Scientist: The starting design is a nanobody against O-acetyl-ADP-ribose deacetylase, a regulator of RNase III from Actinomycetes.

The target sequence is: MPAGLAVATTAGRLATRSVIHTVGPVHSATDDRSHVLASCYRESLRVADELAAATVAFPAISTGIYRWPMRDAARIAIGTVRATPSQVQEVRFVLFDATAYAVFDEILAGGLEADG

The starting binder is: QVQLVESGGGLVQAGGSLRLSCAASGSSFSFTSMGWYRQAPGKQRELVAVITSSGTPSYADSVEGRSTISSDNAKNTVYLQLSSLKPEDTAVYYCNAIFSPRGGPPVFILYWGQGTQVTVSS

Folding the sequences together gives this model.
């Protein structure tokens, strides 16, 4: 599956949950792939709409072994989710640790100042 | 859980004003930011204004100088005053809020309202 796309699988015969799979881009300082990372969030929300899901949870996509800088990844995540039309009522950002949380908190406290 | 209820939309003549309200109910979380986005037919949803829990506002260029966002944190309510309205301001206006639980896992939770229609006639 190409980076920036998303697909769903069922959680077996239980009708209460689905898993949405998306492939995040590897970070490149010389090839700006931010639109591909944004597409991960946008396409996941589109798939969630197809499933009639009321809630969606995300990690900070591409911030692990794909080495996307946390601050830039957080700006893209928050900005994309805010800008994407969806019937999803609740979006959660579930973060690995207190460092990631502090970065997201700082961006949210700055309002529209996504670039610092 | 948390519900966001927008109100104050409607039909208004160009040059007029509207005050939109968004009330958050049922929350046991601390408010981090709340704001307004809008979507005109055939267009992407765009930022209008956002306010943080400390009261710091930010505005999109398209409404700067014509809008004021404010909050009543005791009521978990955010207001958007729009003035000098133009036909291009016609859109569905959506409230957005971000909350974080105290003492729980490192999570931010983003909620959307159902939207309120604003129509500006020429």
């Amino acid at each position: 599956m190409p980076a920036g796309l998303a697909v769903a699988t069922t959680a077996g015969r239980l009708a209460t949950r689905s898993v949405i799979h998306t492939v995040g881009p590897v970070h490149s300082a010389t090839d700006d792939r931010s639109h591909v990372l944004a597409s991960c969030y946008r396409e996941s929300l589109r798939v969630a709409d197809e499933l009639a899901a009321a809630t969606v949870a995300f990690p900070a996509i591409s911030t692990g072994i794909y080495r996307w800088p946390m601050r830039d990844a957080a700006r893209i995540a928050i900005g994309t989710v805010r800008a994407t039309p969806s019937q999803v009522q609740e979006v959660r950002f579930v973060l690995f640790d207190a460092t990631a949380y502090a970065v997201f908190d700082e961006i949210l406290a700055g309002g529209l100042e996504a670039d610092g | 859980q948390v519900q966001l209820v927008e109100s104050g939309g409607g039909l208004v003549q160009a040059g007029g004003s509207l005050r939109l309200s968004c009330a958050a109910s049922g929350s046991s979380f601390s408010f981090t930011s709340m704001g307004w986005y809008r979507q005109a037919p055939g267009k992407q949803r765009e930022l209008v204004a956002v306010i943080t829990s400390s009261g710091t506002p930010s505005y999109a260029d398209s409404v700067e100088g014509r809008s004021t966002i404010s909050s009543d944190n005791a009521k978990n309510t955010v207001y958007l005053q729009l003035s000098s309205l133009k036909p291009e301001d016609t859109a569905v206006y959506y409230c957005n809020a971000i909350f974080s639980p105290r003492g729980g896992p490192p999570v931010f939770i983003l909620y959307w309202g159902q939207g309120t229609q604003v129509t500006v006639s020429s």

Numbering is sequential along each chain, with no antibody scheme. How does the binder sit?

Colleague: All structures and binding effects here come from prediction, not laboratory measurement. The binder's CDR3, from Pro106 into framework Trp112, runs along the target's edge strand, making backbone hydrogen bonds to Leu95, Phe93, Val91 and Gln89. Binder Phe108 and Leu110 face the neighbouring helices, while binder Ser33, Tyr37 and Asn96 hydrogen-bond to target Arg82.

Scientist: Take Ser100Gly in CDR3. The serine touches and hydrogen-bonds to target Tyr101. Is this variant a worse binder?

Colleague: No, it is predicted to bind better and becomes the working design. Glycine hydrogen-bonds to that tyrosine through its backbone, and its flexibility may help the loop settle.

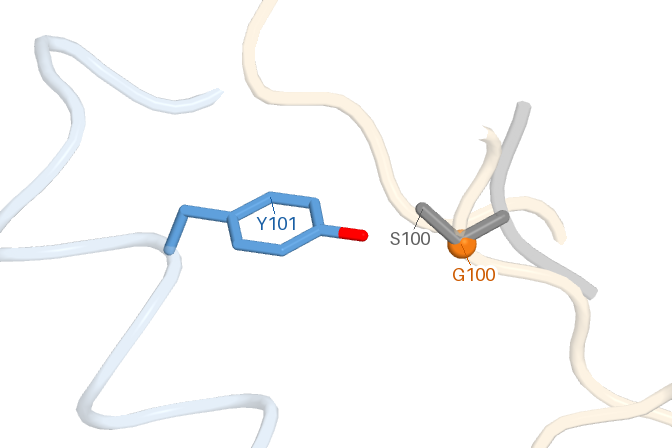
Ser100Gly beside target Tyr101, with the old side chain gray, the new residue orange and the target blue. Throughout, dashed lines are the polar contacts of just the one model drawn; a bond that most other predictions lack is treated as absent in the text.

Scientist: Ser33 in CDR1 hydrogen-bonds to target Arg82. Following Ser33Glu, how does binding compare?

Colleague: It is better in the prediction, so this replacement stays too. Glutamate forms a salt bridge with Arg82, and the opposite charges probably explain the gain.

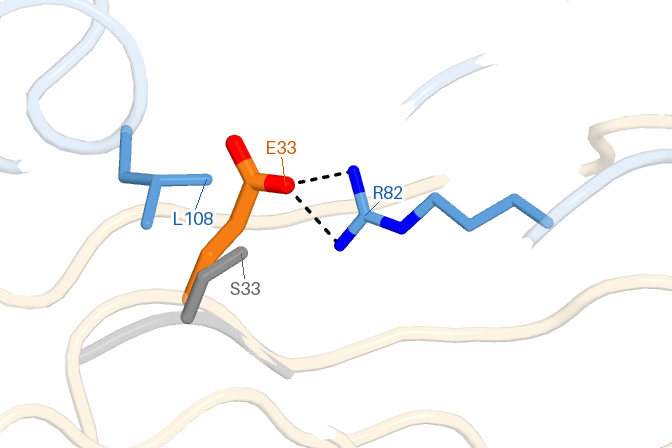
Ser33Glu with target Arg82 and Leu108.

Scientist: What's the verdict on Ser58Asn, Val107Gly and Leu110Phe together? Ser58 in CDR2 now has no lasting contact, Val107 rests on target Val94, and Leu110 touches target Val81.

Colleague: Unfavourable, with weaker predicted binding. Asn58 reaches target Leu112, and Phe110 spreads across target Ile78, Val81, Val91, Phe93 and Leu108. Gly107 leaves Val94, which may be the cost, though this variant cannot separate the replacements.

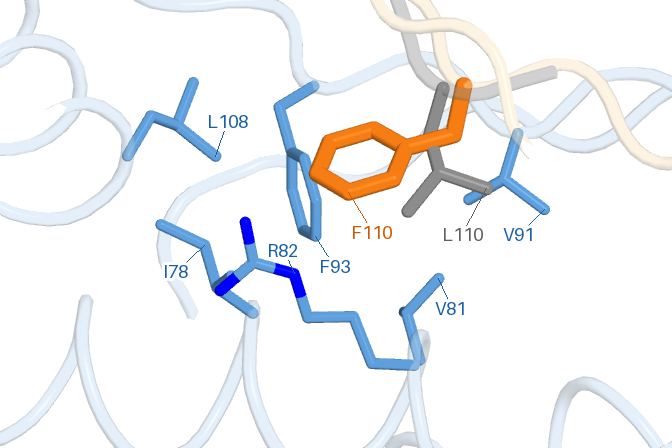
Leu110Phe with target Ile78, Val81, Val91, Phe93 and Leu108.

Scientist: Binder Asn96 hydrogen-bonds to target Arg82, Pro101's backbone to target Tyr101, and Arg102 pairs with target Asp105. What is the net effect of Asn96Arg, Pro101Phe and Arg102Asn?

Colleague: A large predicted loss. The new residues at 101 and 102 make backbone hydrogen bonds to target Tyr101, but the Asp105 salt bridge disappears, and Arg96 brings positive charge close to Arg82. Either electrostatic change could hurt.

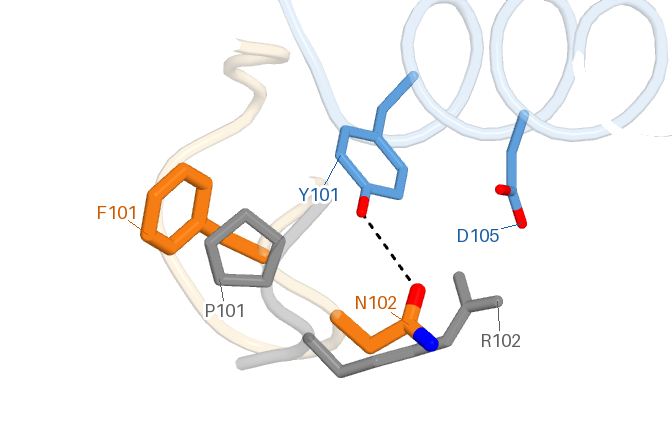
Arg102Asn and Pro101Phe with target Tyr101 and Asp105.

Scientist: Is the binder worse with Leu110Phe alone? The leucine touches target Val81 and shares a backbone bond with Val91.

Colleague: No, predicted binding is about the same, so we keep leucine. The ring preserves both contacts and adds target Ile78 and Phe93. Elsewhere, binder Asn96 loses its bond to Arg82, so gains and losses may cancel.

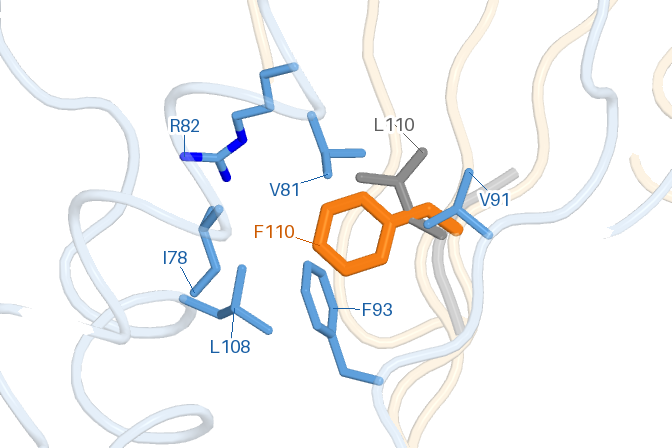
Leu110Phe among target Ile78, Val81, Val91 and Phe93.

Scientist: Now combine Glu33Trp, Phe108Met and Leu110Phe. Glu33 pairs with target Arg82, Leu110 touches target Val81, and Phe108 lies against target Phe93, Leu95, Tyr101, Phe104, Asp105 and Leu108. How does that compare?

Colleague: It is predicted to bind worse than the working design. Trp33 trades the salt bridge for target Leu108, Ala109 and Leu112. Met108 keeps the backbone bond to Phe93 but loses packing against it and Leu95. Since Phe110 alone is neutral, suspicion falls on the other replacements.

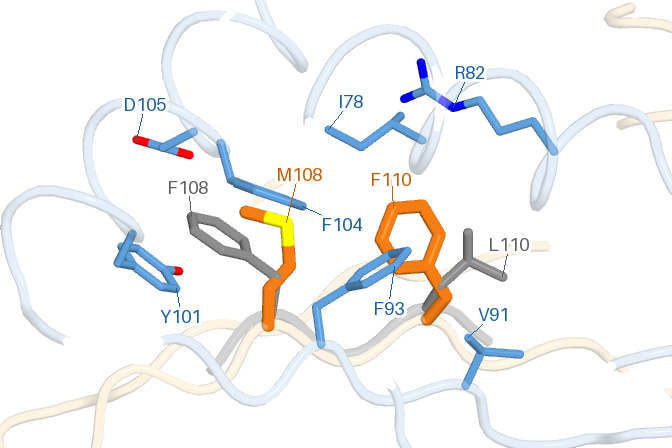
Phe108Met and Leu110Phe with target Ile78, Phe93, Tyr101 and Phe104.

Scientist: And the verdict on Val107Gly by itself, where valine rests on target Val94?

Colleague: Strongly unfavourable in the prediction. Glycine only grazes target Phe93, Leu95 and Tyr101, and binder Pro106 loses its packing against target Leu95 and Asp97. Valine favours an extended backbone, so glycine probably loosens the paired strand as well as removing a hydrophobic contact.

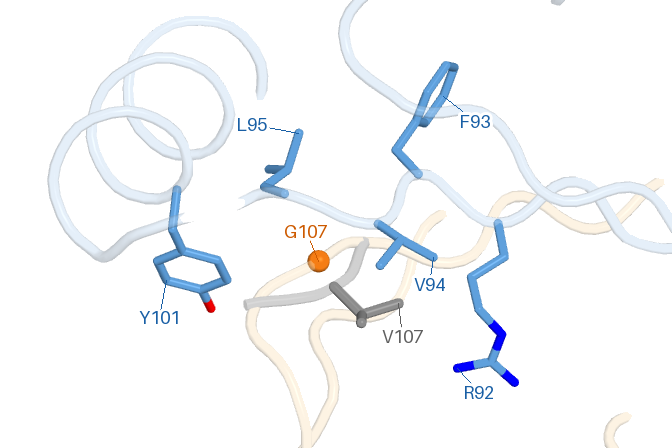
Val107Gly with target Phe93, Val94, Leu95 and Tyr101.

Scientist: What is the net effect of Val107Ile, at that same contact with target Val94?

Colleague: None is predicted, and valine stays. Isoleucine also rests on Val94. Both branch at the beta carbon and suit strands, so they likely do the same job.

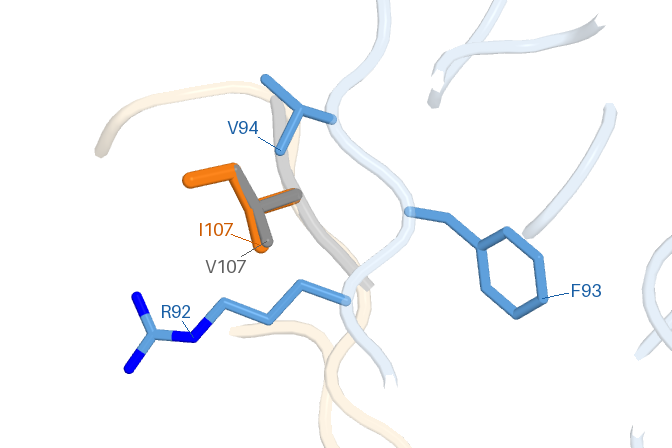
Val107Ile with target Arg92, Phe93 and Val94.

Scientist: Thr32 touches target Leu108, Ser54 has no regular partner, and Asn96 bonds to target Arg82. Do Thr32Tyr, Ser54Pro and Asn96Gly make a worse binder?

Colleague: Yes, a far worse one, as modelled. Tyr32 adds a hydrogen bond to target Asp105, but neither Pro54 nor Gly96 engages the target. Losing the asparagine could matter, as could proline straining CDR2 or tyrosine crowding its surroundings.

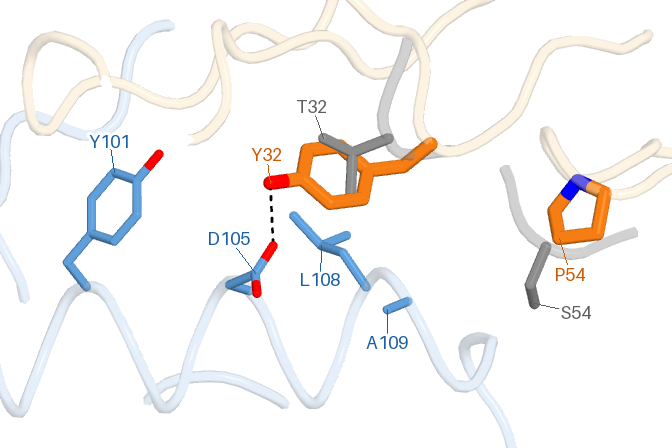
Thr32Tyr and Ser54Pro with target Asp105, Leu108 and Ala109.

Scientist: Following Phe108Ile, how does binding compare? That ring fills the patch around target Phe93, Leu95, Tyr101 and Phe104.

Colleague: Predicted binding is comparable, so the working design stands. Isoleucine keeps the backbone bond to Phe93 and touches target Tyr101, Phe104, Asp105 and Leu108, while giving up packing against Phe93 and Leu95. An aromatic ring appears dispensable here.

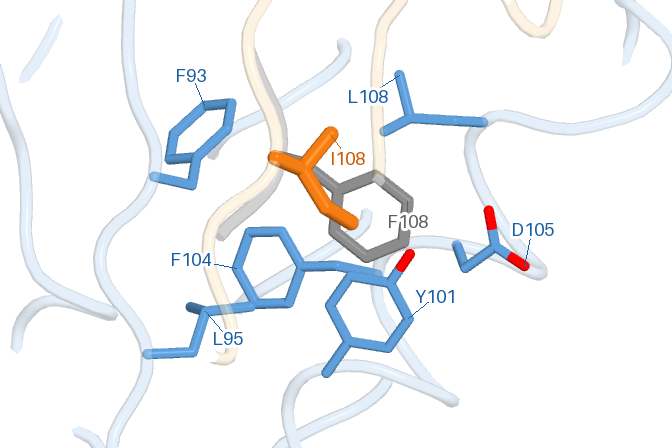
Phe108Ile with target Phe93, Leu95, Tyr101, Phe104 and Leu108.

Scientist: What's the verdict on Pro106Phe, Val107Glu and Ile109Leu? On the target, Pro106 touches Leu95, Asp97 and Tyr101, Val107 touches Val94, and Ile109 touches Glu90 and Arg92.

Colleague: Unfavourable, as predicted binding weakens. Yet the contacts at these positions persist, Phe106 adds target Ala98, and Glu107 forms a salt bridge with target Arg92. Perhaps giving up a rigid proline and beta-branched residues leaves the loop less ready to pair.

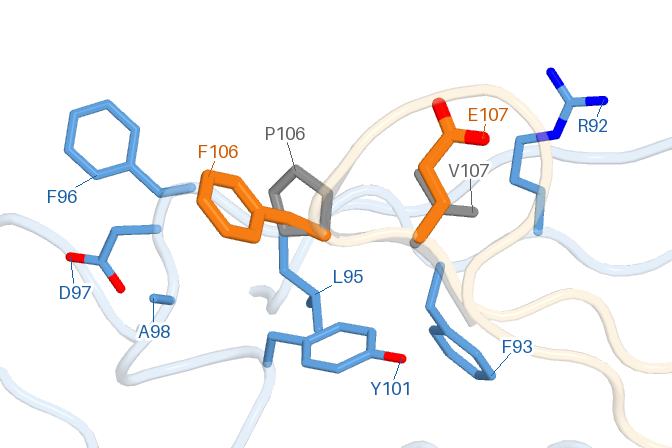
Pro106Phe and Val107Glu with target Arg92, Leu95, Asp97, Ala98 and Tyr101.

Scientist: Back to the ring lying against target Phe93, Leu95, Tyr101 and Phe104. What is the net effect of Phe108Leu?

Colleague: A large loss in predicted binding. Leucine reaches the same target residues as isoleucine, so its own contacts don't explain the difference. Binder Leu110 does slip off target Val81, hinting that side-chain shape at 108 affects how the strand sits.

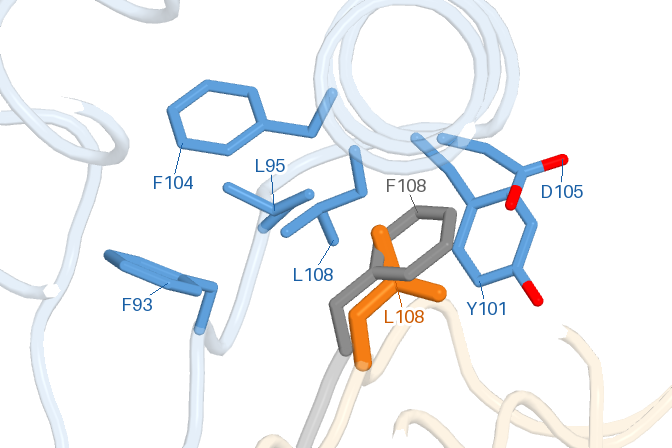
Phe108Leu with target Phe93, Leu95, Tyr101, Phe104 and Leu108.

Scientist: Is the binder worse after Asn96Tyr, which replaces the asparagine hydrogen-bonded to target Arg82?

Colleague: Yes, it is expected to bind worse. Tyrosine lies against Arg82 without that bond, and binder Tyr37 loses its own bond to the arginine. The bulky ring probably disturbs this polar cluster.

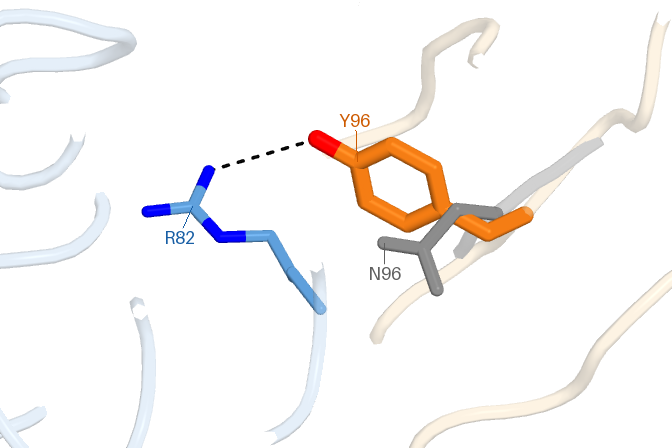
Asn96Tyr beside target Arg82.

Scientist: How do Pro101Arg, Phe108Ile and Leu110Phe together compare? Pro101's backbone bonds to target Tyr101, Phe108 covers the patch by target Phe93 and Phe104, and Leu110 touches target Val81.

Colleague: This variant is predicted to bind better and becomes the working design. Arg101 only brushes target Tyr101. Ile108 touches target Tyr101, Phe104 and Leu108, while Phe110 covers target Ile78, Val81, Phe93 and Leu108. Those two are neutral separately, so the gain could come from their fit together, from Arg101, or from both.

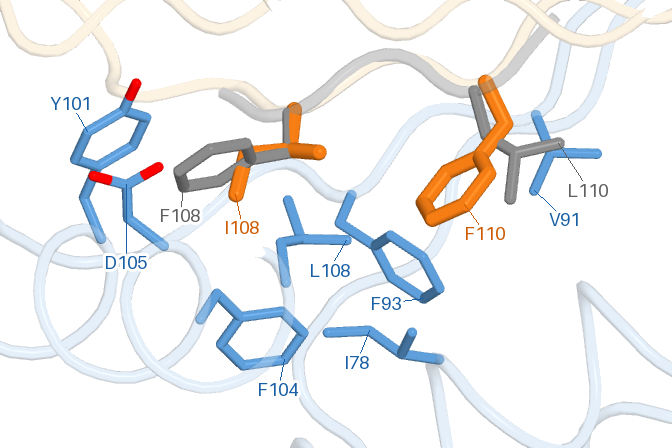
Phe108Ile and Leu110Phe with target Ile78, Phe93, Tyr101, Phe104 and Leu108.

Scientist: From there, what's the verdict on Ser58Val, Phe110Leu and Tyr111His? Ser58 now touches target Leu112, Phe110 covers the patch around target Ile78 and Val81, and Tyr111 rests on target Glu90.

Colleague: Unfavourable, with weaker computed binding. Val58 still touches Leu112, and His111 adds a hydrogen bond to Glu90. Leu110, however, packs only against target Phe93. The larger ring may matter once 108 is isoleucine, though this variant doesn't isolate it.

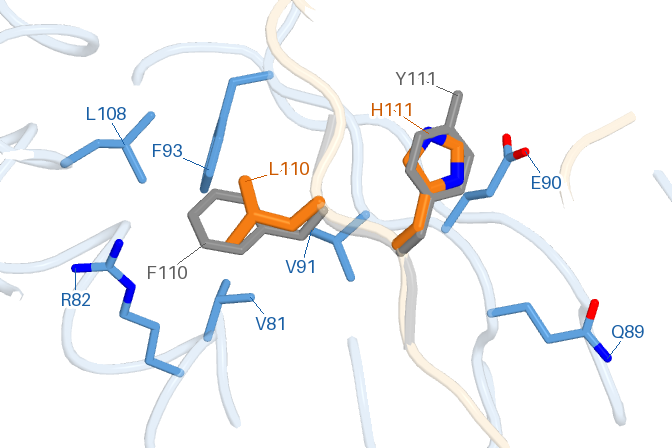
Phe110Leu and Tyr111His with target Val81, Glu90, Val91 and Phe93.

Scientist: What is the net effect of Pro106Met, Phe110Tyr and Tyr111Glu? Pro106 lies against target Leu95, Asp97 and Tyr101, Phe110 against target Ile78, Val81, Phe93 and Leu108, and Tyr111 against target Glu90.

Colleague: A large predicted loss. The binder has no reliable placement, so its contacts can't be read. Plausibly, Glu111 repels target Glu90, Tyr110 pushes a hydroxyl into a hydrophobic patch, or Met106 relaxes the loop.

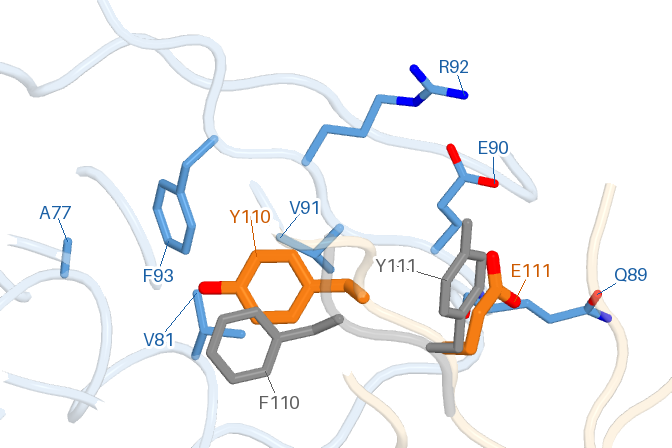
Phe110Tyr and Tyr111Glu laid onto the earlier design's pose, with target Val81, Glu90, Val91 and Phe93.

Scientist: Which design is best overall?

Colleague: The one carrying Ser33Glu, Ser100Gly, Pro101Arg, Phe108Ile and Leu110Phe. It is predicted to bind far better than the start, with a confidently modelled interface.

Its sequence is: QVQLVESGGGLVQAGGSLRLSCAASGSSFSFTEMGWYRQAPGKQRELVAVITSSGTPSYADSVEGRSTISSDNAKNTVYLQLSSLKPEDTAVYYCNAIFGRRGGPPVIIFYWGQGTQVTVSS

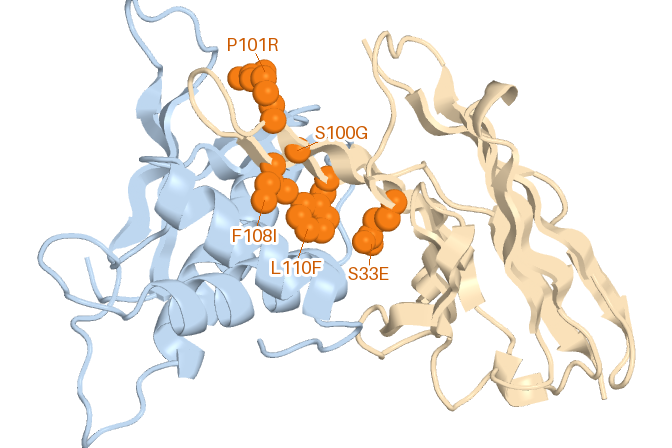
The final complex, with the target pale blue, the binder pale orange and side chains that differ from the start as orange spheres.

Scientist: So what does this target want from a binder?

Colleague: The predictions favour a CDR3 that pairs with the target's edge strand through binder positions 106, 108, 110 and 112. They favour a beta-branched hydrophobic residue at 107 and hydrophobic side chains facing the helices, best as Ile108 with Phe110, accompanied by Gly100 and Arg101. Pro106, Ile109 and Tyr111 are worth keeping, though none is replaced alone.

Around target Arg82, they favour polar partners: binder Tyr37, Asn96 and Glu33, although the latter two are not among the final model's steady contacts. Framework Arg45 hydrogen-bonds to the target backbone nearby, and binder Leu47, Val50 and Ser58 cover target Leu112.

The predictions argue against glycine at 107, leucine at 108 and tyrosine at 96. More tentatively, they discourage positive charge beside target Arg82 and negative charge beside target Glu90. Extra contacts alone don't ensure better predicted binding.